The target is ClpS, the adapter protein of the ATP-dependent Clp protease: MPVHPSSVTTLPPRAAAAAPAPTRRAAPAATPAETAEPDRPWVTIVHNDPVNLMSYVSYVFRSYFGFTEARAEQLMLDVHNKGRAVVSNGTREEMERDVQAMHGYGLWATLSQDR

The starting design is a 63-residue minibinder: LSRRRRRLARRLRRLLREKPLNPLIRRIGADPVPDYARFAEDTGGDREAIEMLENAIAFIRAQ

The predicted pose of the binder on its target:
Amino acid sequence: MPVHPSSVTTLPPRAAAAAPAPTRRAAPAATPAETAEPDRPWVTIVHNDPVNLMSYVSYVFRSYFGFTEARAEQLMLDVHNKGRAVVSNGTREEMERDVQAMHGYGLWATLSQDR
Amino acid sequence: LSRRRRRLARRLRRLLREKPLNPLIRRIGADPVPDYARFAEDTGGDREAIEMLENAIAFIRAQ
């Protein structure tokens, strides 16, 4: 079953659950791409899955990556409508960490090298 | 709603231990097993959290 649309979308406060949710550091992961060699940029890709609702996917993108509501919604719509979205780029190690965080939220995510 | 969500999360965890895991099941709900507690607390989305847990259980049972 595809990711279900949801009519409820609210801005989460900063996460404060029973165990702290993983968050990426507050600064955006900017700039290994400024110095990256052409054959080496890595990305984290989130794929559509039959379990998670659109509102949850958007919530995860805001909570972990710190995206604005508008950017998180745009990326979530790419997951829903195009089947996947690139949500992060950087070094292999950084993207492995992001993929593991997505798996911790229950999202389907993969590591890929840009080719 | 939070009692129902927690009960469904426990059921999902038991089901995942008992079913042979393929890569898709593992990616969606095997490790770690989401209970959506933080989402429900942060957004008031208990109904959505319950729906996702029900979706996961149904998906695994259809495998």
């Amino acid at each position: 079953m595809p990711v279900h649309p949801s009519s409820v979308t609210t801005l989460p406060p900063r996460a404060a659950a029973a165990a702290p949710a993983p968050t990426r550091r507050a600064a955006p992961a900017a700039t290994p791409a400024e110095t990256a060699e052409p054959d080496r940029p890595w990305v984290t890709i989130v794929h559509n899955d039959p379990v998670n609702l659109m509102s949850y996917v958007s919530y995860v993108f805001r909570s972990y990556f710190g995206f604005t509501e508008a950017r998180a919604e745009q990326l979530m719509l790419d997951v829903h409508n195009k089947g996947r979205a690139v949500v992060s780029n950087g070094t292999r190690e950084e993207m492995e960490r992001d993929v593991q965080a997505m798996h911790g939220y229950g999202l389907w995510a993969t590591l890929s090298q840009d080719r | 709603l939070s009692r129902r969500r927690r009960r469904l999360a426990r059921r999902l965890r038991r089901l995942l231990r008992e079913k042979p895991l393929n890569p898709l099941i593992r990616r969606i709900g095997a490790d770690p097993v989401p209970d959506y507690a933080r989402f429900a607390e942060d957004t008031g989305g208990d109904r959505e959290a319950i729906e996702m847990l029900e979706n996961a259980i149904a998906f695994i049972r259809a495998q």

The binder's second and third helices face a site made of two target loops, Asp49 to Leu53 and Gly106 to Trp108, and the helical residues beside them, including Tyr56, Tyr59 and His103 to Tyr105. All structures and binding effects here are computed, not measured. Each variant makes one substitution in the binder and is compared with the reference, the best design so far.

Is predicted binding worse or better with phenylalanine 39 to isoleucine, where the original ring, in the second helix, lies against the target's Tyr56 and Tyr59?

Far worse. The variant has no reliably modelled position on the target. A shorter, branched side chain probably cannot cover two tyrosines as a flat aromatic ring does.

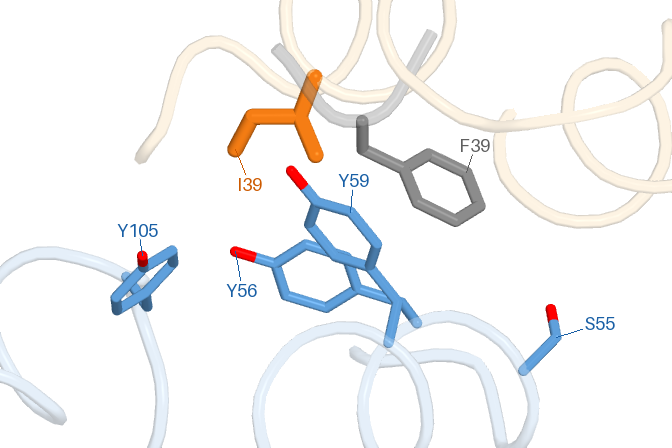
Phenylalanine 39 to isoleucine near target Tyr56 and Tyr59, with the old side chain gray, the new one orange and target residues blue. Throughout, dashed lines are the polar contacts of just the one model drawn; only those that persist from model to model count as bonds in the text.

Aspartate 31, in the binder's second helix, only grazes the target's His103. Does aspartate 31 to alanine make the binder stick better?

No, predicted binding stays roughly where it was. The alanine finds no lasting partner, so removing the charge seems to gain little here. The starting design remains the reference.

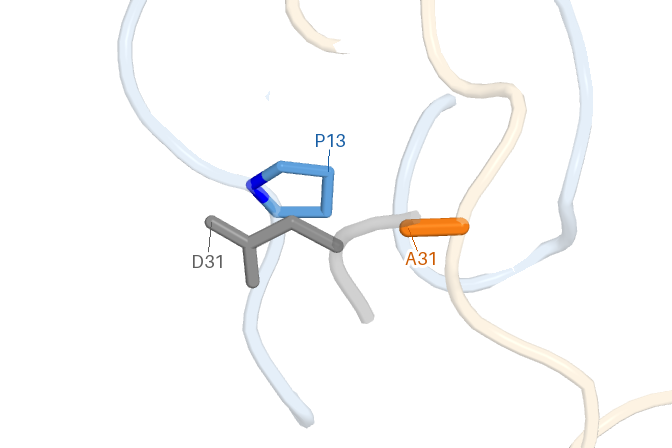
Aspartate 31 to alanine, with target Pro13.

Is the aspartate 35 to alanine variant, which replaces a second-helix residue with no consistent target contact, predicted to be the better binder?

Yes, predicted better, and it becomes the reference. The alanine settles against the target's Tyr105, although binder Leu24 loses touch with target Trp108. A methyl group likely suits the tyrosine ring better than a carboxylate that prefers water, and alanine also favors a helix.

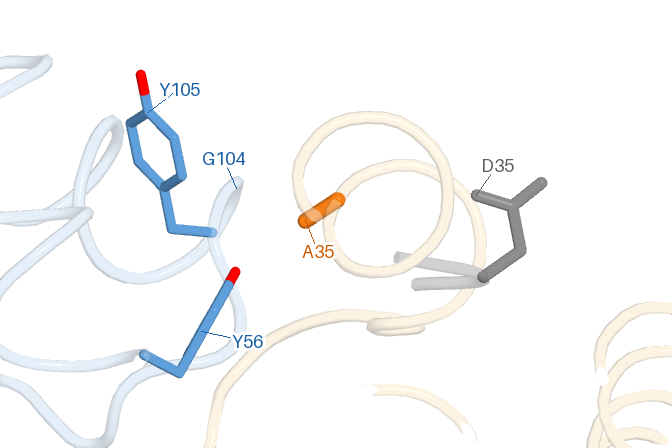
Aspartate 35 to alanine, with target Tyr56, Gly104 and Tyr105.

Asparagine 55, in the binder's third helix, rests on the target's Val51 and hydrogen-bonds to its backbone. True or false: asparagine 55 to tyrosine would cost some binding?

False; predicted binding is retained. The tyrosine keeps the packing without the hydrogen bond. The binder shifts, and its Ile28 meets target Val51 and forms a backbone-to-backbone hydrogen bond with target Leu107. These gains may offset the loss, but the substitution is not kept.

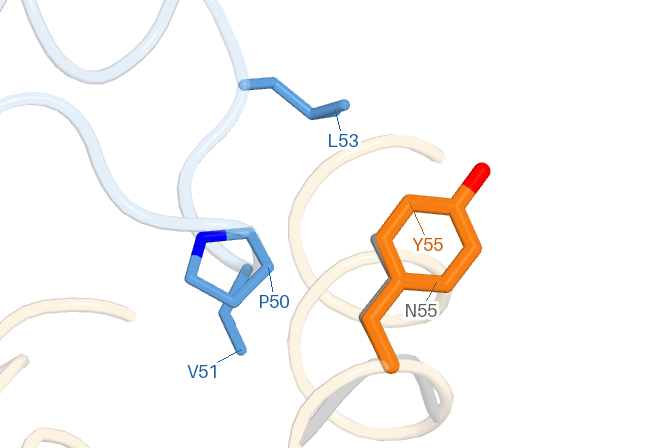
Asparagine 55 to tyrosine, with target Pro50, Val51 and Leu53.

Is phenylalanine 39 to leucine, which replaces the ring lying on the target's Tyr56 and Tyr59, predicted to improve on the reference?

No, it is a large step backward, and no dependable complex emerges. Leucine is hydrophobic and comfortable in a helix, yet it fares as isoleucine does. This suggests that the position needs the size or flat face of the ring.

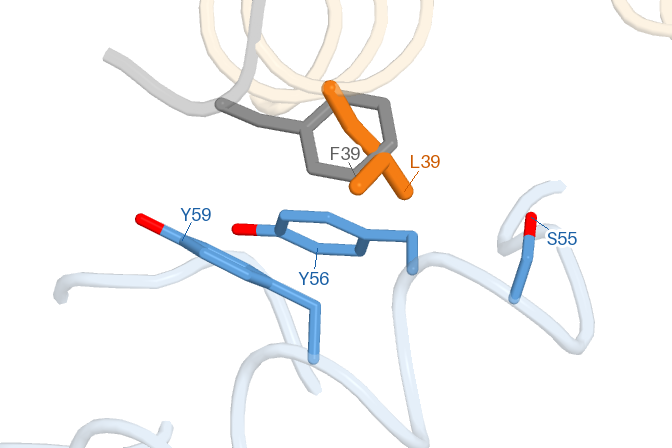
Phenylalanine 39 to leucine, with target Ser55, Tyr56 and Tyr59.

Phenylalanine 59, in the binder's third helix, leans on the target's Pro50. Is phenylalanine 59 to serine positive, negative or null for predicted affinity?

Negative, most likely. The binder changes position, and the serine only brushes target Val51. Aromatic rings pair well with proline, and a small polar side chain probably leaves that part of the loop uncovered.

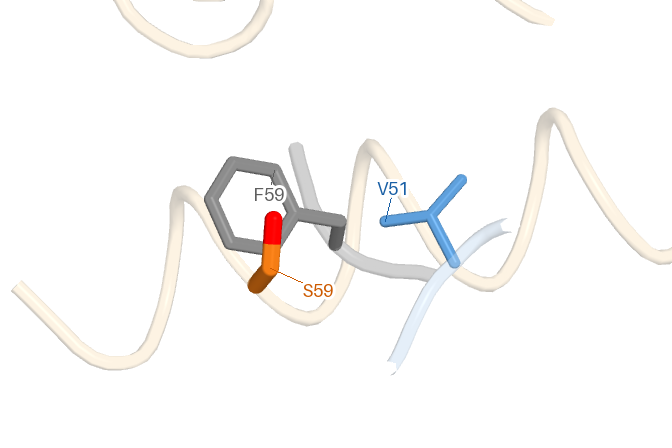
Phenylalanine 59 to serine, with target Val51.

Is modelled binding worse or better with glutamate 48 to arginine, at a third-helix position that sits against the target's Leu53?

Neither; it is about unchanged. The arginine still touches Leu53 and adds a hydrogen bond to target Ser55. That bond may do little more than replace bonds to water, and the reference keeps its glutamate.

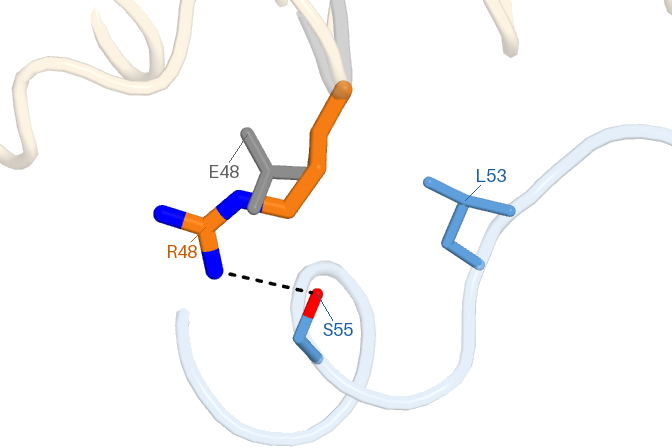
Glutamate 48 to arginine, with target Leu53 and Ser55.

Arginine 38, in the binder's second helix, makes only glancing contact with the target's Tyr59. Would you expect arginine 38 to phenylalanine to make the binder stick better?

No, it makes predicted binding much worse, and the binder cannot be placed with confidence. So faint a contact does not explain so large a loss. The arginine's charge or its role within the binder may matter.

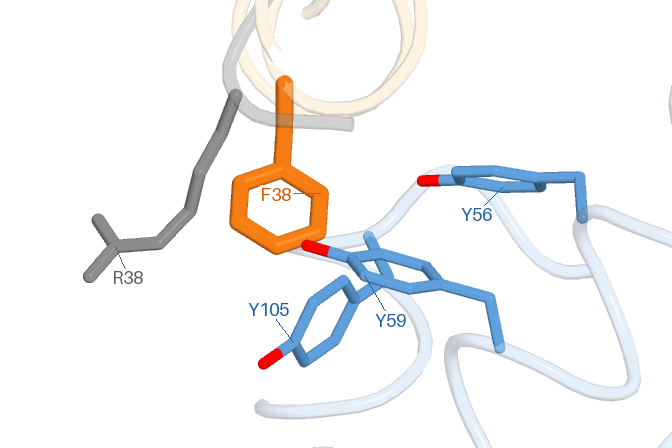
Arginine 38 to phenylalanine, overlaid on the reference pose, with target Tyr56, Tyr59 and Tyr105.

Is the glycine 29 to histidine variant, at a second-helix position that scarcely reaches the target's His103, predicted to be the better binder?

No, predicted comparable, and it is not carried forward. The new ring lies against His103, the binder shifts, and its Phe59 picks up target Val51. The added contacts apparently bring no net benefit once the binder has moved.

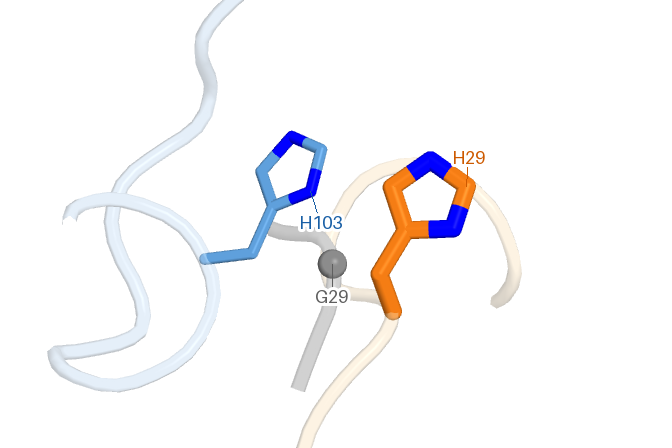
Glycine 29 to histidine, with target His103.

True or false: glutamate 48 to glutamine, which removes the charge from a side chain resting on the target's Leu53, would cost some binding?

False; computed binding holds about level, and the reference stands. Glutamine touches Leu53 just as glutamate and arginine do. The contact probably relies on the methylene groups that all three share.

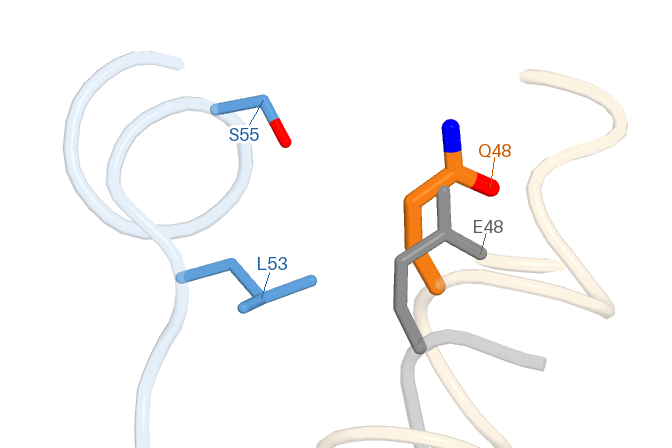
Glutamate 48 to glutamine, with target Leu53 and Ser55.

In the reference, which now carries Ala35, binder Asp31 has no stable contact with the target. Is aspartate 31 to alanine predicted to be an improvement in this setting?

Yes, an improvement, and it becomes the reference. The alanine fits against target Gly104, where the lack of a side chain plausibly leaves room for a methyl group. Binder Ile25, Ile28 and Phe59 also gain contacts with target Trp108, His103 and Val51, respectively. The same substitution is neutral with Asp35 in the binder, so this helix may need to shed both aspartates to sit closely.

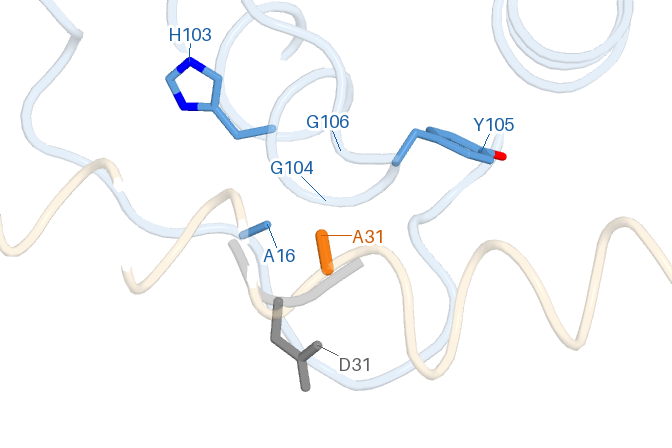
Aspartate 31 to alanine, with target His103, Gly104, Tyr105 and Gly106.

With both alanines in place, binder Arg38 lies against Pro20, in the target's proline- and alanine-rich opening stretch. Does arginine 38 to phenylalanine rate as positive, negative or null for predicted affinity?

Strongly negative, most likely. Again no trustworthy bound arrangement appears. The arginine touches different target residues in the two references, so neither contact is a convincing explanation. A bulky hydrophobic ring may simply be unsuitable here.

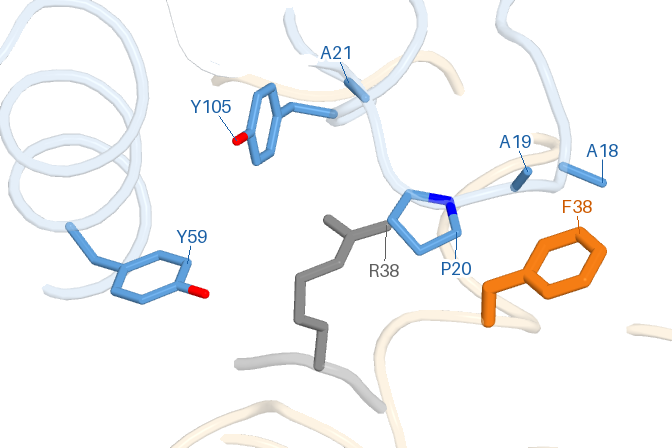
Arginine 38 to phenylalanine, overlaid on the reference pose, with target Pro20, Tyr59 and Tyr105.

Tyrosine 36, in the binder's second helix, hydrogen-bonds to the target's Asn52 and presses against its Tyr56. Is predicted binding worse or better with tyrosine 36 to histidine?

Far worse. The histidine holds no lasting target contact, and the binder moves. Its Ile25 leaves target Trp108, and its Ile28 trades target His103 and Gly106 for Val51. New contacts from binder Arg27 to target His103 and binder Ala31 to target Gly106 do not compensate. Histidine is probably too short to supply both the hydrogen bond and the ring packing.

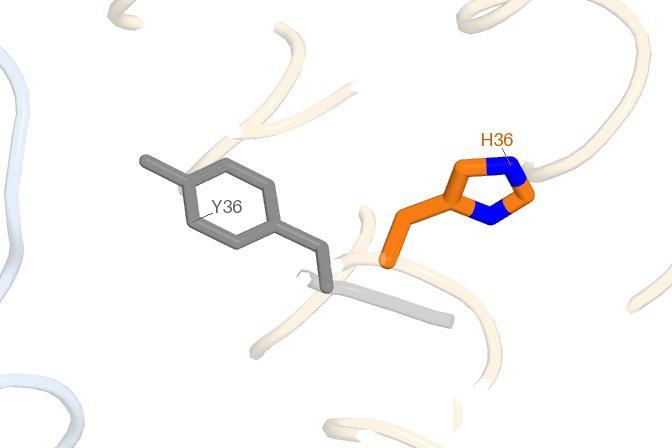
Tyrosine 36 to histidine, with no target residue near enough to draw.

Methionine 52, in the binder's third helix, nestles among the target's Asn52, Leu53 and Tyr56. Does methionine 52 to phenylalanine help the binder stick?

No, predicted binding becomes much worse, with no convincing placement on the target. Methionine can bend to fit an irregular space, whereas a wide, rigid ring probably crowds it.

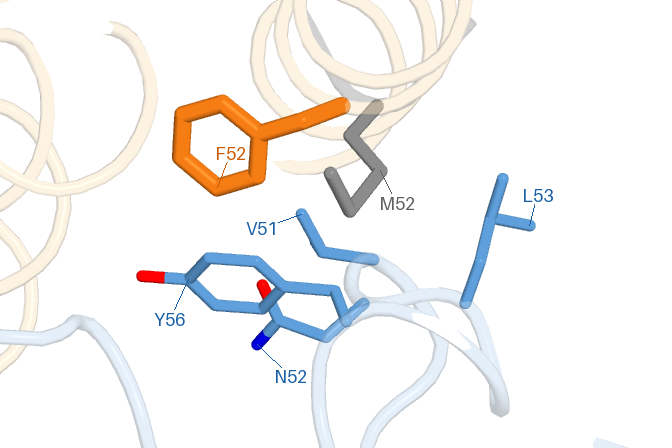
Methionine 52 to phenylalanine, overlaid on the reference pose, with target Val51, Asn52, Leu53 and Tyr56.

Is the alanine 56 to valine variant, which enlarges a third-helix residue just within reach of the target's Val51, predicted to be the better binder?

No, predicted comparable. The valine makes fuller contact with Val51, but binder Ile25 loses target Trp108. The two changes may cancel, and the alanine stays.

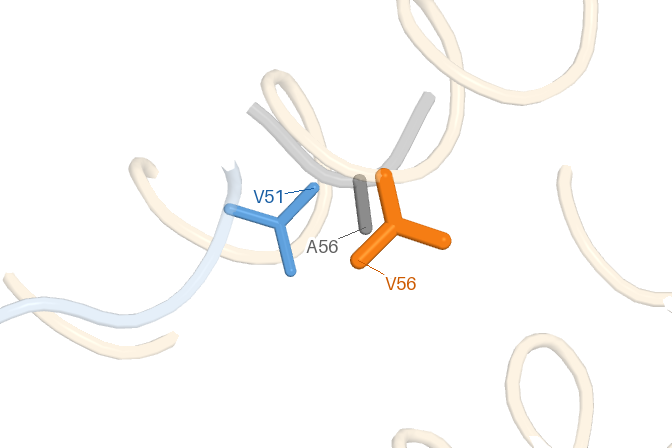
Alanine 56 to valine, with target Val51.

True or false: alanine 62 to serine, at a third-helix position with no regular target contact, would cost the binder some of its hold?

False; predicted binding is about the same. The serine does not engage the target either, which likely explains why the added hydroxyl matters so little. The reference is unchanged.

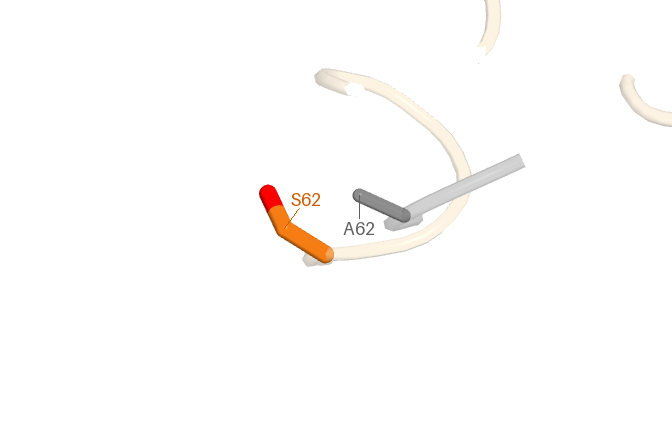
Alanine 62 to serine, with no target residue near enough to draw.

Binder Glu48 still rests on the target's Leu53. Is glutamate 48 to glutamine predicted to improve on a reference that carries both Ala31 and Ala35?

No, the two are roughly equal, and the glutamate is kept. Glutamine again preserves the Leu53 contact, which supports the idea that charge matters little at this position.

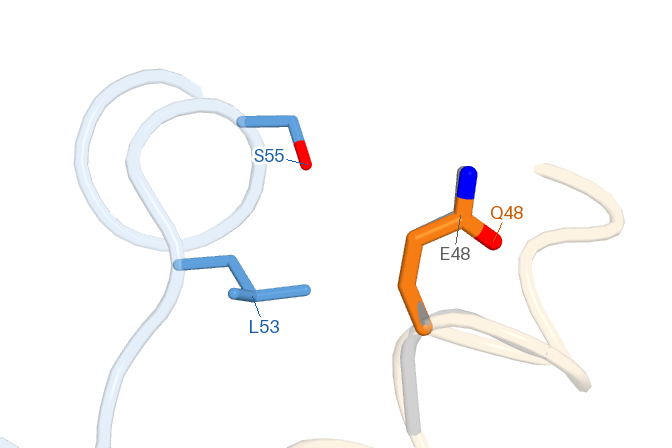
Glutamate 48 to glutamine, beside target Leu53 and Ser55.

Proline 32, in the binder's second helix, only skims the target's Gly106. Is proline 32 to arginine positive, negative or null for predicted affinity?

Positive, most likely, and the variant becomes the reference. The arginine forms a salt bridge with target Asp49, lies along target Val51 and Gly106, and hydrogen-bonds to the Gly106 backbone, while binder Phe59 gives up a contact with target Trp108. The long, positively charged side chain probably helps by engaging both target loops at once. Removing proline may also ease the helix, though this variant cannot separate the two effects.

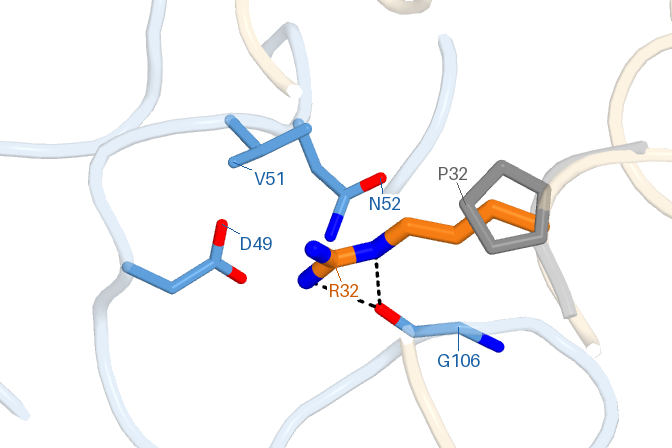
Proline 32 to arginine, with target Asp49, Val51, Asn52 and Gly106.

The best design overall combines aspartate 31 to alanine, proline 32 to arginine and aspartate 35 to alanine. It is predicted to bind far better than the starting design, and its interface is modelled with confidence.

Its sequence is: LSRRRRRLARRLRRLLREKPLNPLIRRIGAARVPAYARFAEDTGGDREAIEMLENAIAFIRAQ

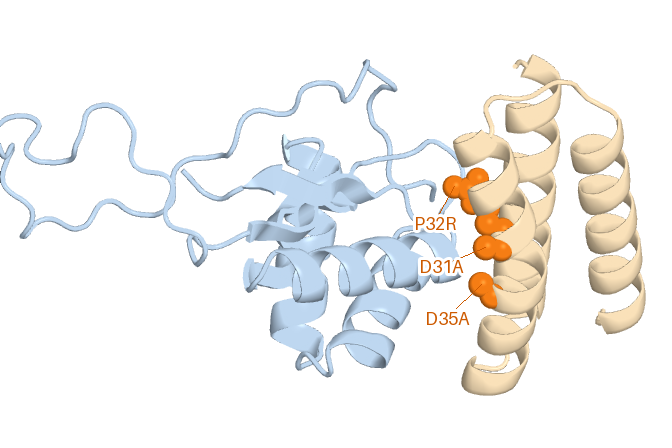
The final complex, with the target pale blue, the binder pale orange and the side chains that differ from the start as orange spheres.

What, then, does this target want from a binder?

The predictions favor a closely fitted core around the target's Tyr56. The binder supplies an aromatic Phe39 that also meets target Tyr59, a Tyr36 long enough to hydrogen-bond to target Asn52, and a flexible Met52 beside target Leu53. Nearby, the ring of binder Phe59 covers target Pro50 and Val51. Facing target Gly104 and Tyr105, small nonpolar residues are favored over aspartates at binder positions 31 and 35, with the gain at 31 appearing only once 35 is alanine. Position 32 favors an arginine that reaches target Asp49 and Gly106.

The changes to avoid in the binder, by these predictions, are leucine or isoleucine at 39, histidine at 36, serine at 59, and phenylalanine at 38 or 52. Positions 29, 48, 55, 56 and 62 tolerate the substitutions tried without benefiting from them, so an extra contact alone is no assurance of better predicted binding.